# Editing an antibody Fv against a putative RNA-binding protein

The target is a putative RNA-binding protein from unclassified Candidatus Methanoperedenaceae.

Target sequence: MIGENENLNTSPANQEEMCELKTILVDGERRETLMENTIRIRITGDRIELTDILGERKITDGKIKEINITRQEAIIVK

Starting Fv, numbered sequentially along each chain: VH: EVQLLESGGGLVQPGGSLRLSCAASGFTLSRYATSWVRQAPGKGLEWVSVIAYGENLTYYADSVKGRFTISRDNSKNTLYLQMNSLRAEDTAVYYCTTWVLDDYEPDKQYWGQGTLVTVSS VL: DIVMTQSPLSLPVTPGEPASISCRSSQSAQDRYGINHFDWYLQKPGQSPQLLIYLVSLRYSGVPDRFSGSGSGTDFTLKISRVEAEDVGVYYCMQDRNGPSTFGQGTKLEIK

Predicted structure:
Amino acid sequence: MIGENENLNTSPANQEEMCELKTILVDGERRETLMENTIRIRITGDRIELTDILGERKITDGKIKEINITRQEAIIVK
Amino acid sequence: EVQLLESGGGLVQPGGSLRLSCAASGFTLSRYATSWVRQAPGKGLEWVSVIAYGENLTYYADSVKGRFTISRDNSKNTLYLQMNSLRAEDTAVYYCTTWVLDDYEPDKQYWGQGTLVTVSS
Amino acid sequence: DIVMTQSPLSLPVTPGEPASISCRSSQSAQDRYGINHFDWYLQKPGQSPQLLIYLVSLRYSGVPDRFSGSGSGTDFTLKISRVEAEDVGVYYCMQDRNGPSTFGQGTKLEIK
């Protein structure tokens, strides 16, 4: 599954497949959704910049632990 | 070179309609969220509407809900604002703006030069 | 709507002197994750708006380091350490935490 708010069998004209990730921040035992519809994750050193489908941005420290396309999740650990 | 070019502004009577266009070049418009922002003459900036990346998920300022419709034609790489039931307070320069994400360089925010809408009897 | 209130509305400055602009939002720009969705814009005479600072303190590409932003929650500040002639224009704060996004009324910076 590549796009998120659409299923793969929808009609084709002018429609793009969407691939967006729920980005989850894990800090010890706490697990929080940092961004629901992430379309880009950029890493510079320990800094991670997230951008969503509306162009909203978030910045956090940490490392990417896992990106799971099937579950459409990205996991960041502190 | 990335450019955004608004057009379709003009003089219209209250209750009338106009459609604004924002033609994009140098990038694929549908890959990014794109917004309309307006500025009444001699006044500040007011956000109007946004259309999300990919799907046609749209949001509007309360002042324009039910009267304005944002849309996108991907085959023409163009954003639209259909404005109905226009009022004197809709008089403004209308800008389109978007962030364009880059693989290597810092992301850039682009603005068009604006198109003037005047609503006057 | 979230009301953004800037102070001062008019700011005459002698070149080389510092300048400071305050912005207060009627509701917190900070989300539940601690991120403040708050930006600063400049509109130079006759031009479209341009981004200066995003997410409170991050300088947009090409913005000189004499510009700095700070604040959290409801109170935010833009500082210019040494004003230059090219800094003339109207400065707007903007919150982007909750729809709709809203701008302050503007601060006109002029060379004295």

All structures and binding outcomes here are computed rather than measured.

## Round 1: heavy-chain A33L + A52V

Does heavy-chain A33L + A52V compromise binding?

Prediction: Yes, binding is likely compromised.

Heavy-chain A33 and A52 sit against target L54 and I53, respectively. With both enlarged, the antibody cannot be placed reliably. This hydrophobic patch may leave little spare room, though either edit could be responsible. Both alanines stay.

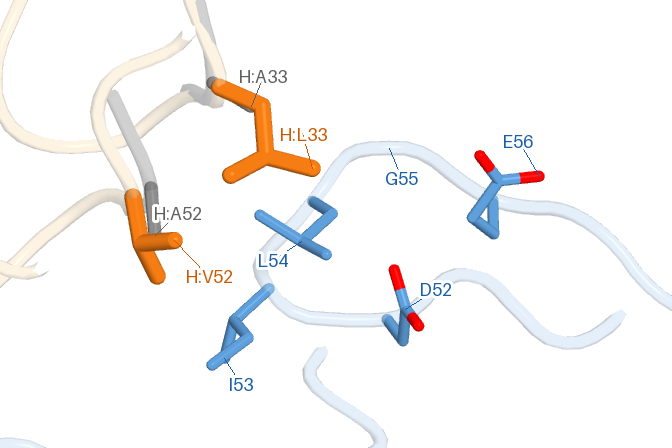
Heavy-chain A33L + A52V is overlaid on the earlier complex near target I53 and L54, with old side chains gray, new ones orange and target residues blue. Dashes in these pictures mark polar contacts in a single prediction; the discussion ignores those that don't recur across predictions.

## Round 2: light-chain H37S + D96N

What happens to binding in the light-chain H37S + D96N variant?

Prediction: It likely goes up.

In CDR-L3, D96 lies near the similarly negative target E56, which neutral N96 only grazes. In CDR-L1, H37 rests on target K58, whereas S37 brushes target R57. The antibody also shifts. Relief of charge repulsion is a plausible cause, but neither edit is tested alone. Both carry forward.

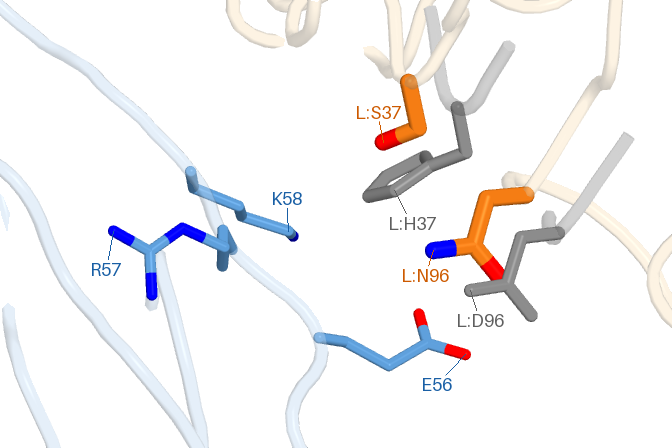
Light-chain H37S + D96N appears beside target E56, R57 and K58.

## Round 3: heavy-chain D107G + light-chain I35K

Is the interaction likely to be reinforced by heavy-chain D107G + light-chain I35K?

Prediction: No, it is likely severely undermined.

D107 in CDR-H3 forms salt bridges with target R40, R42 and R57, while light-chain I35 touches target L34, K58 and I59. The variant has no dependable modelled placement. Glycine removes the acid and lysine may repel target K58, so either could hurt. Neither is kept.

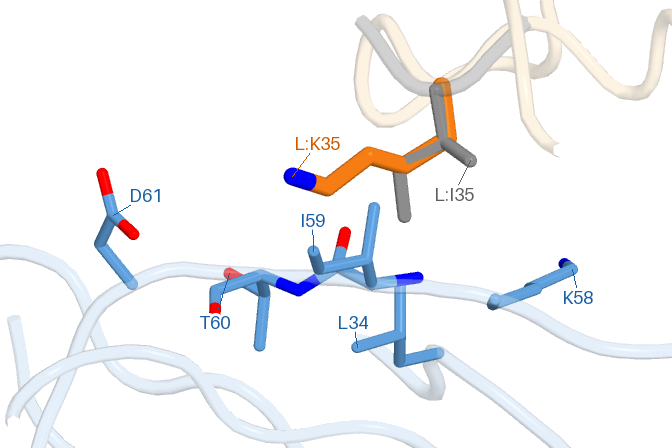
Light-chain I35K is overlaid on the earlier complex near target L34, K58 and I59.

## Round 4: heavy-chain D107Y + light-chain L55T

Is the heavy-chain D107Y + light-chain L55T variant a stronger binder than the best design so far?

Prediction: No, it is expected to be far weaker.

Tyrosine cannot replace aspartate's charge beside the target arginines, and threonine offers less hydrophobic surface where L55, in CDR-L2, meets target R57, K58 and I59. Either loss may matter, but the new contacts are too uncertain to interpret. Both edits are dropped.

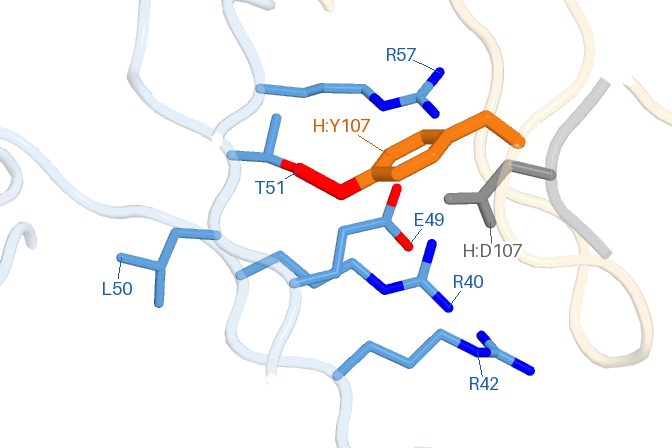
Heavy-chain D107Y appears with target R40, R42, E49 and R57.

## Round 5: heavy-chain Y53A

Would you expect heavy-chain Y53A to destabilise the complex?

Prediction: No, the complex is likely stabilised.

Y53 in CDR-H2 lies against target I39 and I53. Alanine gives up the I39 contact but keeps both the packing and the backbone hydrogen bond with I53. That bond needs no ring, and a smaller side chain may fit more comfortably. The edit carries forward.

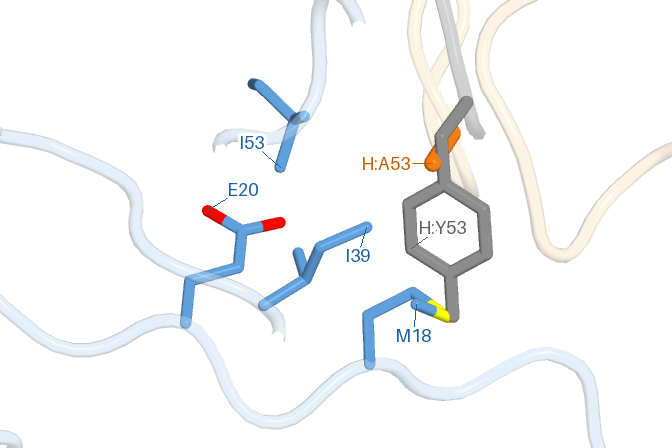
Heavy-chain Y53A appears near target M18, I39 and I53.

## Round 6: light-chain L55Y

Evaluate light-chain L55Y: better binder, worse binder, or equivalent?

Prediction: A much worse binder, as modelled.

Tyrosine keeps leucine's contacts with target R57, K58 and I59 and adds hydrogen bonds to the target backbone. Elsewhere, some contacts form, but light-chain D31 loses its salt bridge to target K58. These changes do not clearly explain so large a drop, although burying a hydroxyl may be costly here. Leucine stays.

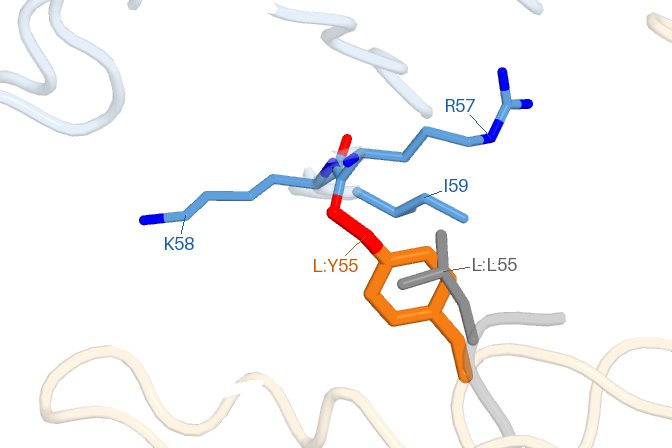
Light-chain L55Y appears beside target R57, K58 and I59.

## Round 7: light-chain I35V + L58I

Does light-chain I35V + L58I compromise binding?

Prediction: No, computed binding is intact and about the same.

Light-chain position 35 still touches target K58, and position 58 still touches target I59. These similar hydrophobic side chains apparently do the same jobs, and neither edit is adopted.

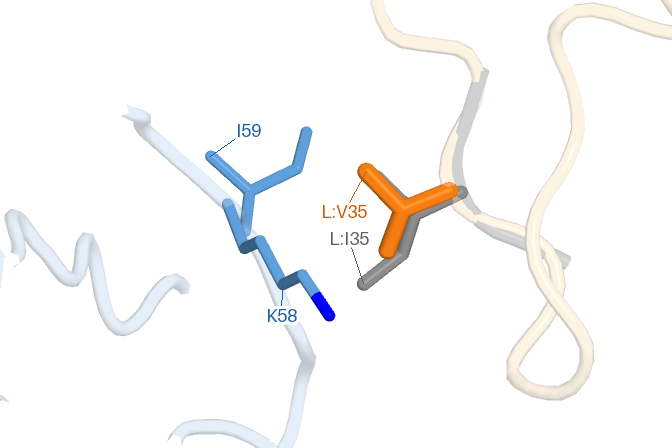
Light-chain I35V appears near target K58 and I59, with the old binder overlaid on the new complex.

## Round 8: heavy-chain D102S + light-chain L58P

What happens to binding with heavy-chain D102S + light-chain L58P?

Prediction: It likely stays put.

In CDR-H3, serine preserves aspartate's backbone hydrogen bonds to target R40 and R42. Proline nearly loses leucine's contact with target I59, suggesting that this contact contributes little. The best design so far stands.

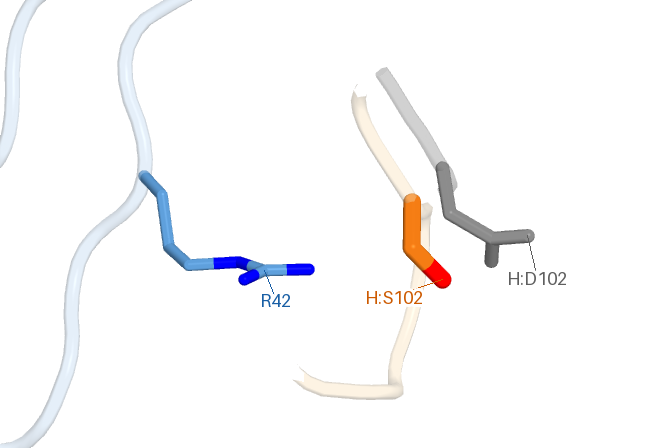
Heavy-chain D102S appears beside target R42.

## Round 9: heavy-chain W99Y

Is the interaction likely to be reinforced by heavy-chain W99Y?

Prediction: No, it is likely left as is.

Either ring at this CDR-H3 position lies against target R57, and tyrosine adds a hydrogen bond to it. Meanwhile, R57 switches its salt bridge from heavy-chain D107 to light-chain D39. Gains and losses may cancel, and tryptophan stays.

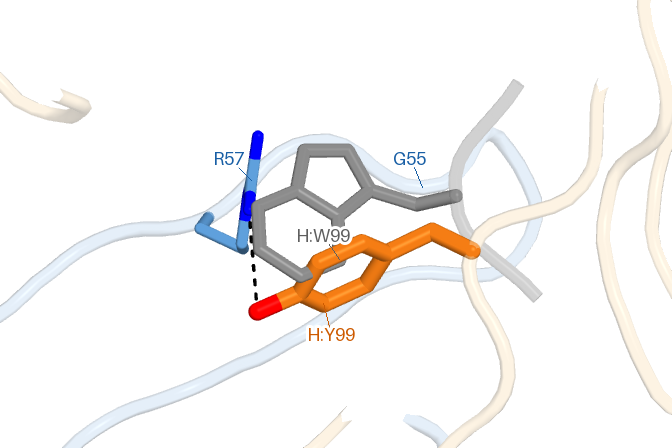
Heavy-chain W99Y appears with target G55 and R57.

## Round 10: heavy-chain E55R + light-chain L58N

Does heavy-chain E55R + light-chain L58N give a stronger binder than the best design so far?

Prediction: Yes, it is expected to be stronger.

E55 in CDR-H2 puts a negative charge near target E20, and arginine turns that mismatch into a salt bridge. Light-chain N58 trades leucine's contact with target I59 for a hydrogen bond to target R47. Either or both may help, and both carry forward.

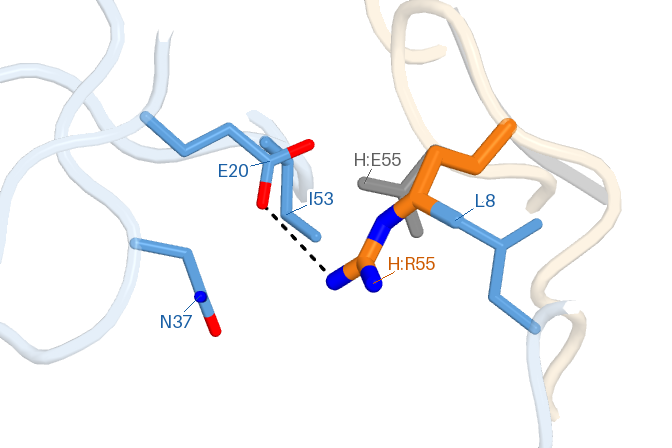
Heavy-chain E55R appears near target E20 and N37, with the old binder overlaid on the new complex.

## Round 11: heavy-chain D102S

Would you expect heavy-chain D102S alone to destabilise the complex?

Prediction: No, stability likely stays the same.

The hydrogen bonds to target R40 and R42 again survive. They use the antibody's backbone, which probably explains why this acid is dispensable despite the nearby arginines. The edit is not kept.

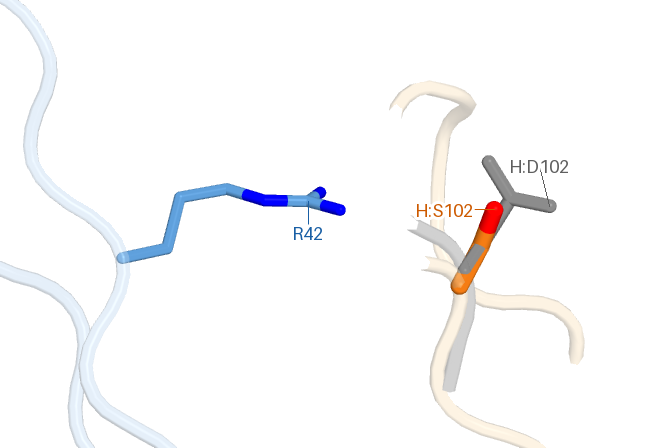
Heavy-chain D102S is shown with target R42.

## Round 12: light-chain N96Y

Evaluate light-chain N96Y: better binder, worse binder, or equivalent?

Prediction: Equivalent, as modelled.

Tyrosine makes fuller contact with target E56 than asparagine does, without evident benefit. Avoiding a negative charge here may matter more than filling space. Asparagine stays.

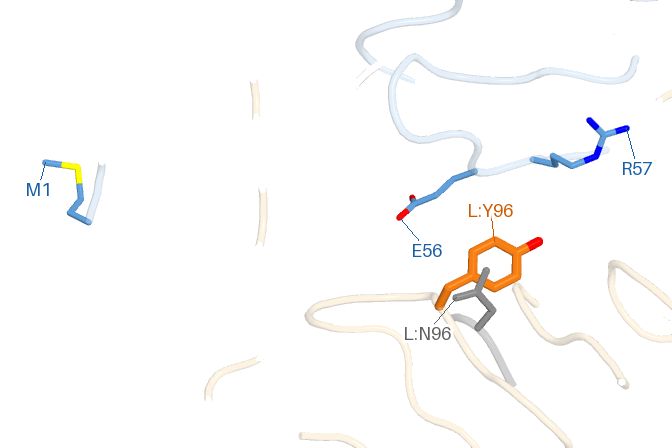
Light-chain N96Y appears near target E56 and R57.

## Round 13: heavy-chain A33V + R55Y

Does heavy-chain A33V + R55Y compromise binding?

Prediction: Yes, computed binding is badly compromised.

Valine keeps alanine's contact with target L54 and also reaches G55. Tyrosine touches target M18, E20 and I53, but replaces the salt bridge to E20 with a hydrogen bond. Lost charge pairing, crowding by valine, or both could be responsible. Both edits are dropped.

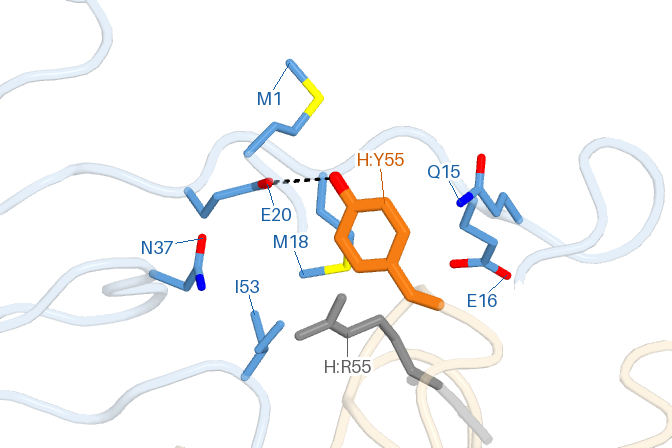
Heavy-chain R55Y appears with target M18, E20 and I53.

## Round 14: light-chain G34V

What happens to binding in the light-chain G34V variant?

Prediction: It likely goes up.

This CDR-L1 glycine makes no lasting target contact, whereas valine nestles against target L34 and K58. The antibody shifts, and light-chain Y33 leaves target T33 to touch L25 and hydrogen-bond with D27. The new contacts seem to outweigh the loss of light-chain D31's salt bridge to target K58. The edit is kept.

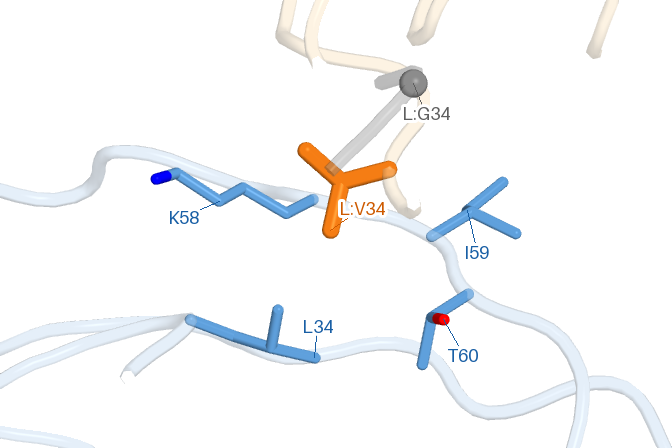
Light-chain G34V appears near target L34 and K58, with the old binder overlaid on the new complex.

## Round 15: light-chain L55F + P100L

Is the interaction likely to be reinforced by light-chain L55F + P100L?

Prediction: No, it is likely left as is.

Phenylalanine keeps leucine's contacts with target E49, R57, K58 and I59, while neither residue at light-chain position 100 consistently reaches the target. This hints that tyrosine's problem in round 6 is its hydroxyl rather than its ring, though the surrounding design differs. Neither edit is adopted.

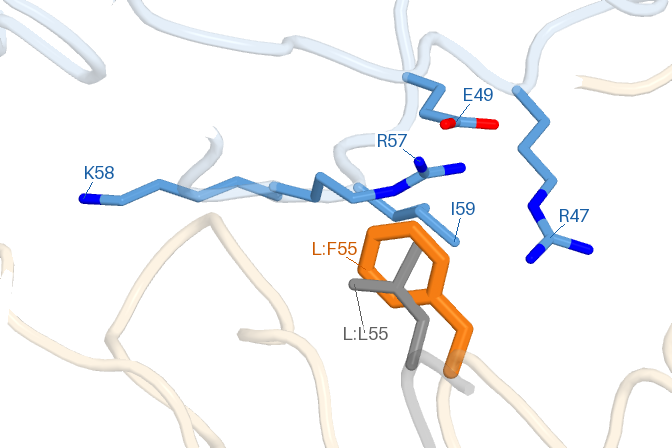
Light-chain L55F appears with target E49, R57, K58 and I59.

## What this target wants from a binder

The best design overall comes from round 14 and is predicted to bind far better than the start, with moderate confidence in its modelled interface. It carries heavy-chain Y53A + E55R and light-chain G34V + H37S + L58N + D96N.

Final sequence: VH: EVQLLESGGGLVQPGGSLRLSCAASGFTLSRYATSWVRQAPGKGLEWVSVIAAGRNLTYYADSVKGRFTISRDNSKNTLYLQMNSLRAEDTAVYYCTTWVLDDYEPDKQYWGQGTLVTVSS VL: DIVMTQSPLSLPVTPGEPASISCRSSQSAQDRYVINSFDWYLQKPGQSPQLLIYLVSNRYSGVPDRFSGSGSGTDFTLKISRVEAEDVGVYYCMQNRNGPSTFGQGTKLEIK

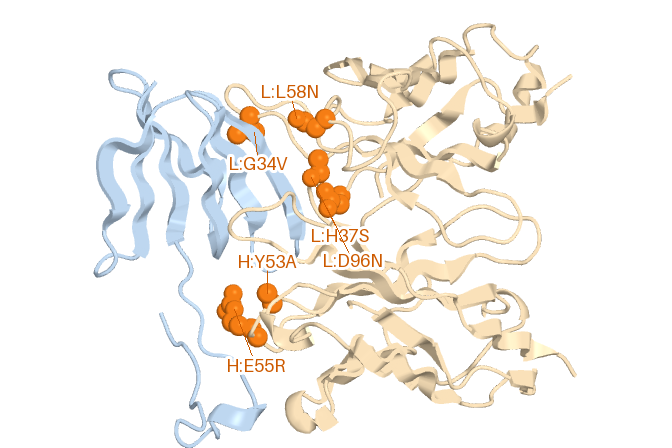
The whole final complex shows the target in pale blue and the binder in pale orange, with side chains that differ from the start as orange spheres.

On the heavy chain, the predictions favor small residues at 33, 52 and 53 against target I53 and L54, a positive charge at 55 facing target E20, and an acid at 107 among target R40, R42 and R57. Of these, only position 53 is tested alone. Heavy-chain 99 accepts tryptophan or tyrosine, and 102 makes its bonds through the backbone.

On the light chain, they favor valine at 34 against target L34 and K58, and leucine or phenylalanine at 55 over the target's R57 to I59 strand. Paired edits also support serine at 37, a neutral residue at 96 near target E56, and asparagine at 58 beside target R47.

The predictions argue against tyrosine at light-chain 55 and, less directly, against enlarging heavy-chain 33 or 52, removing the acid at heavy-chain 107, or facing target E20 and E56 with acids. Extra contacts alone do not reliably improve predicted binding: size and charge also have to suit the site.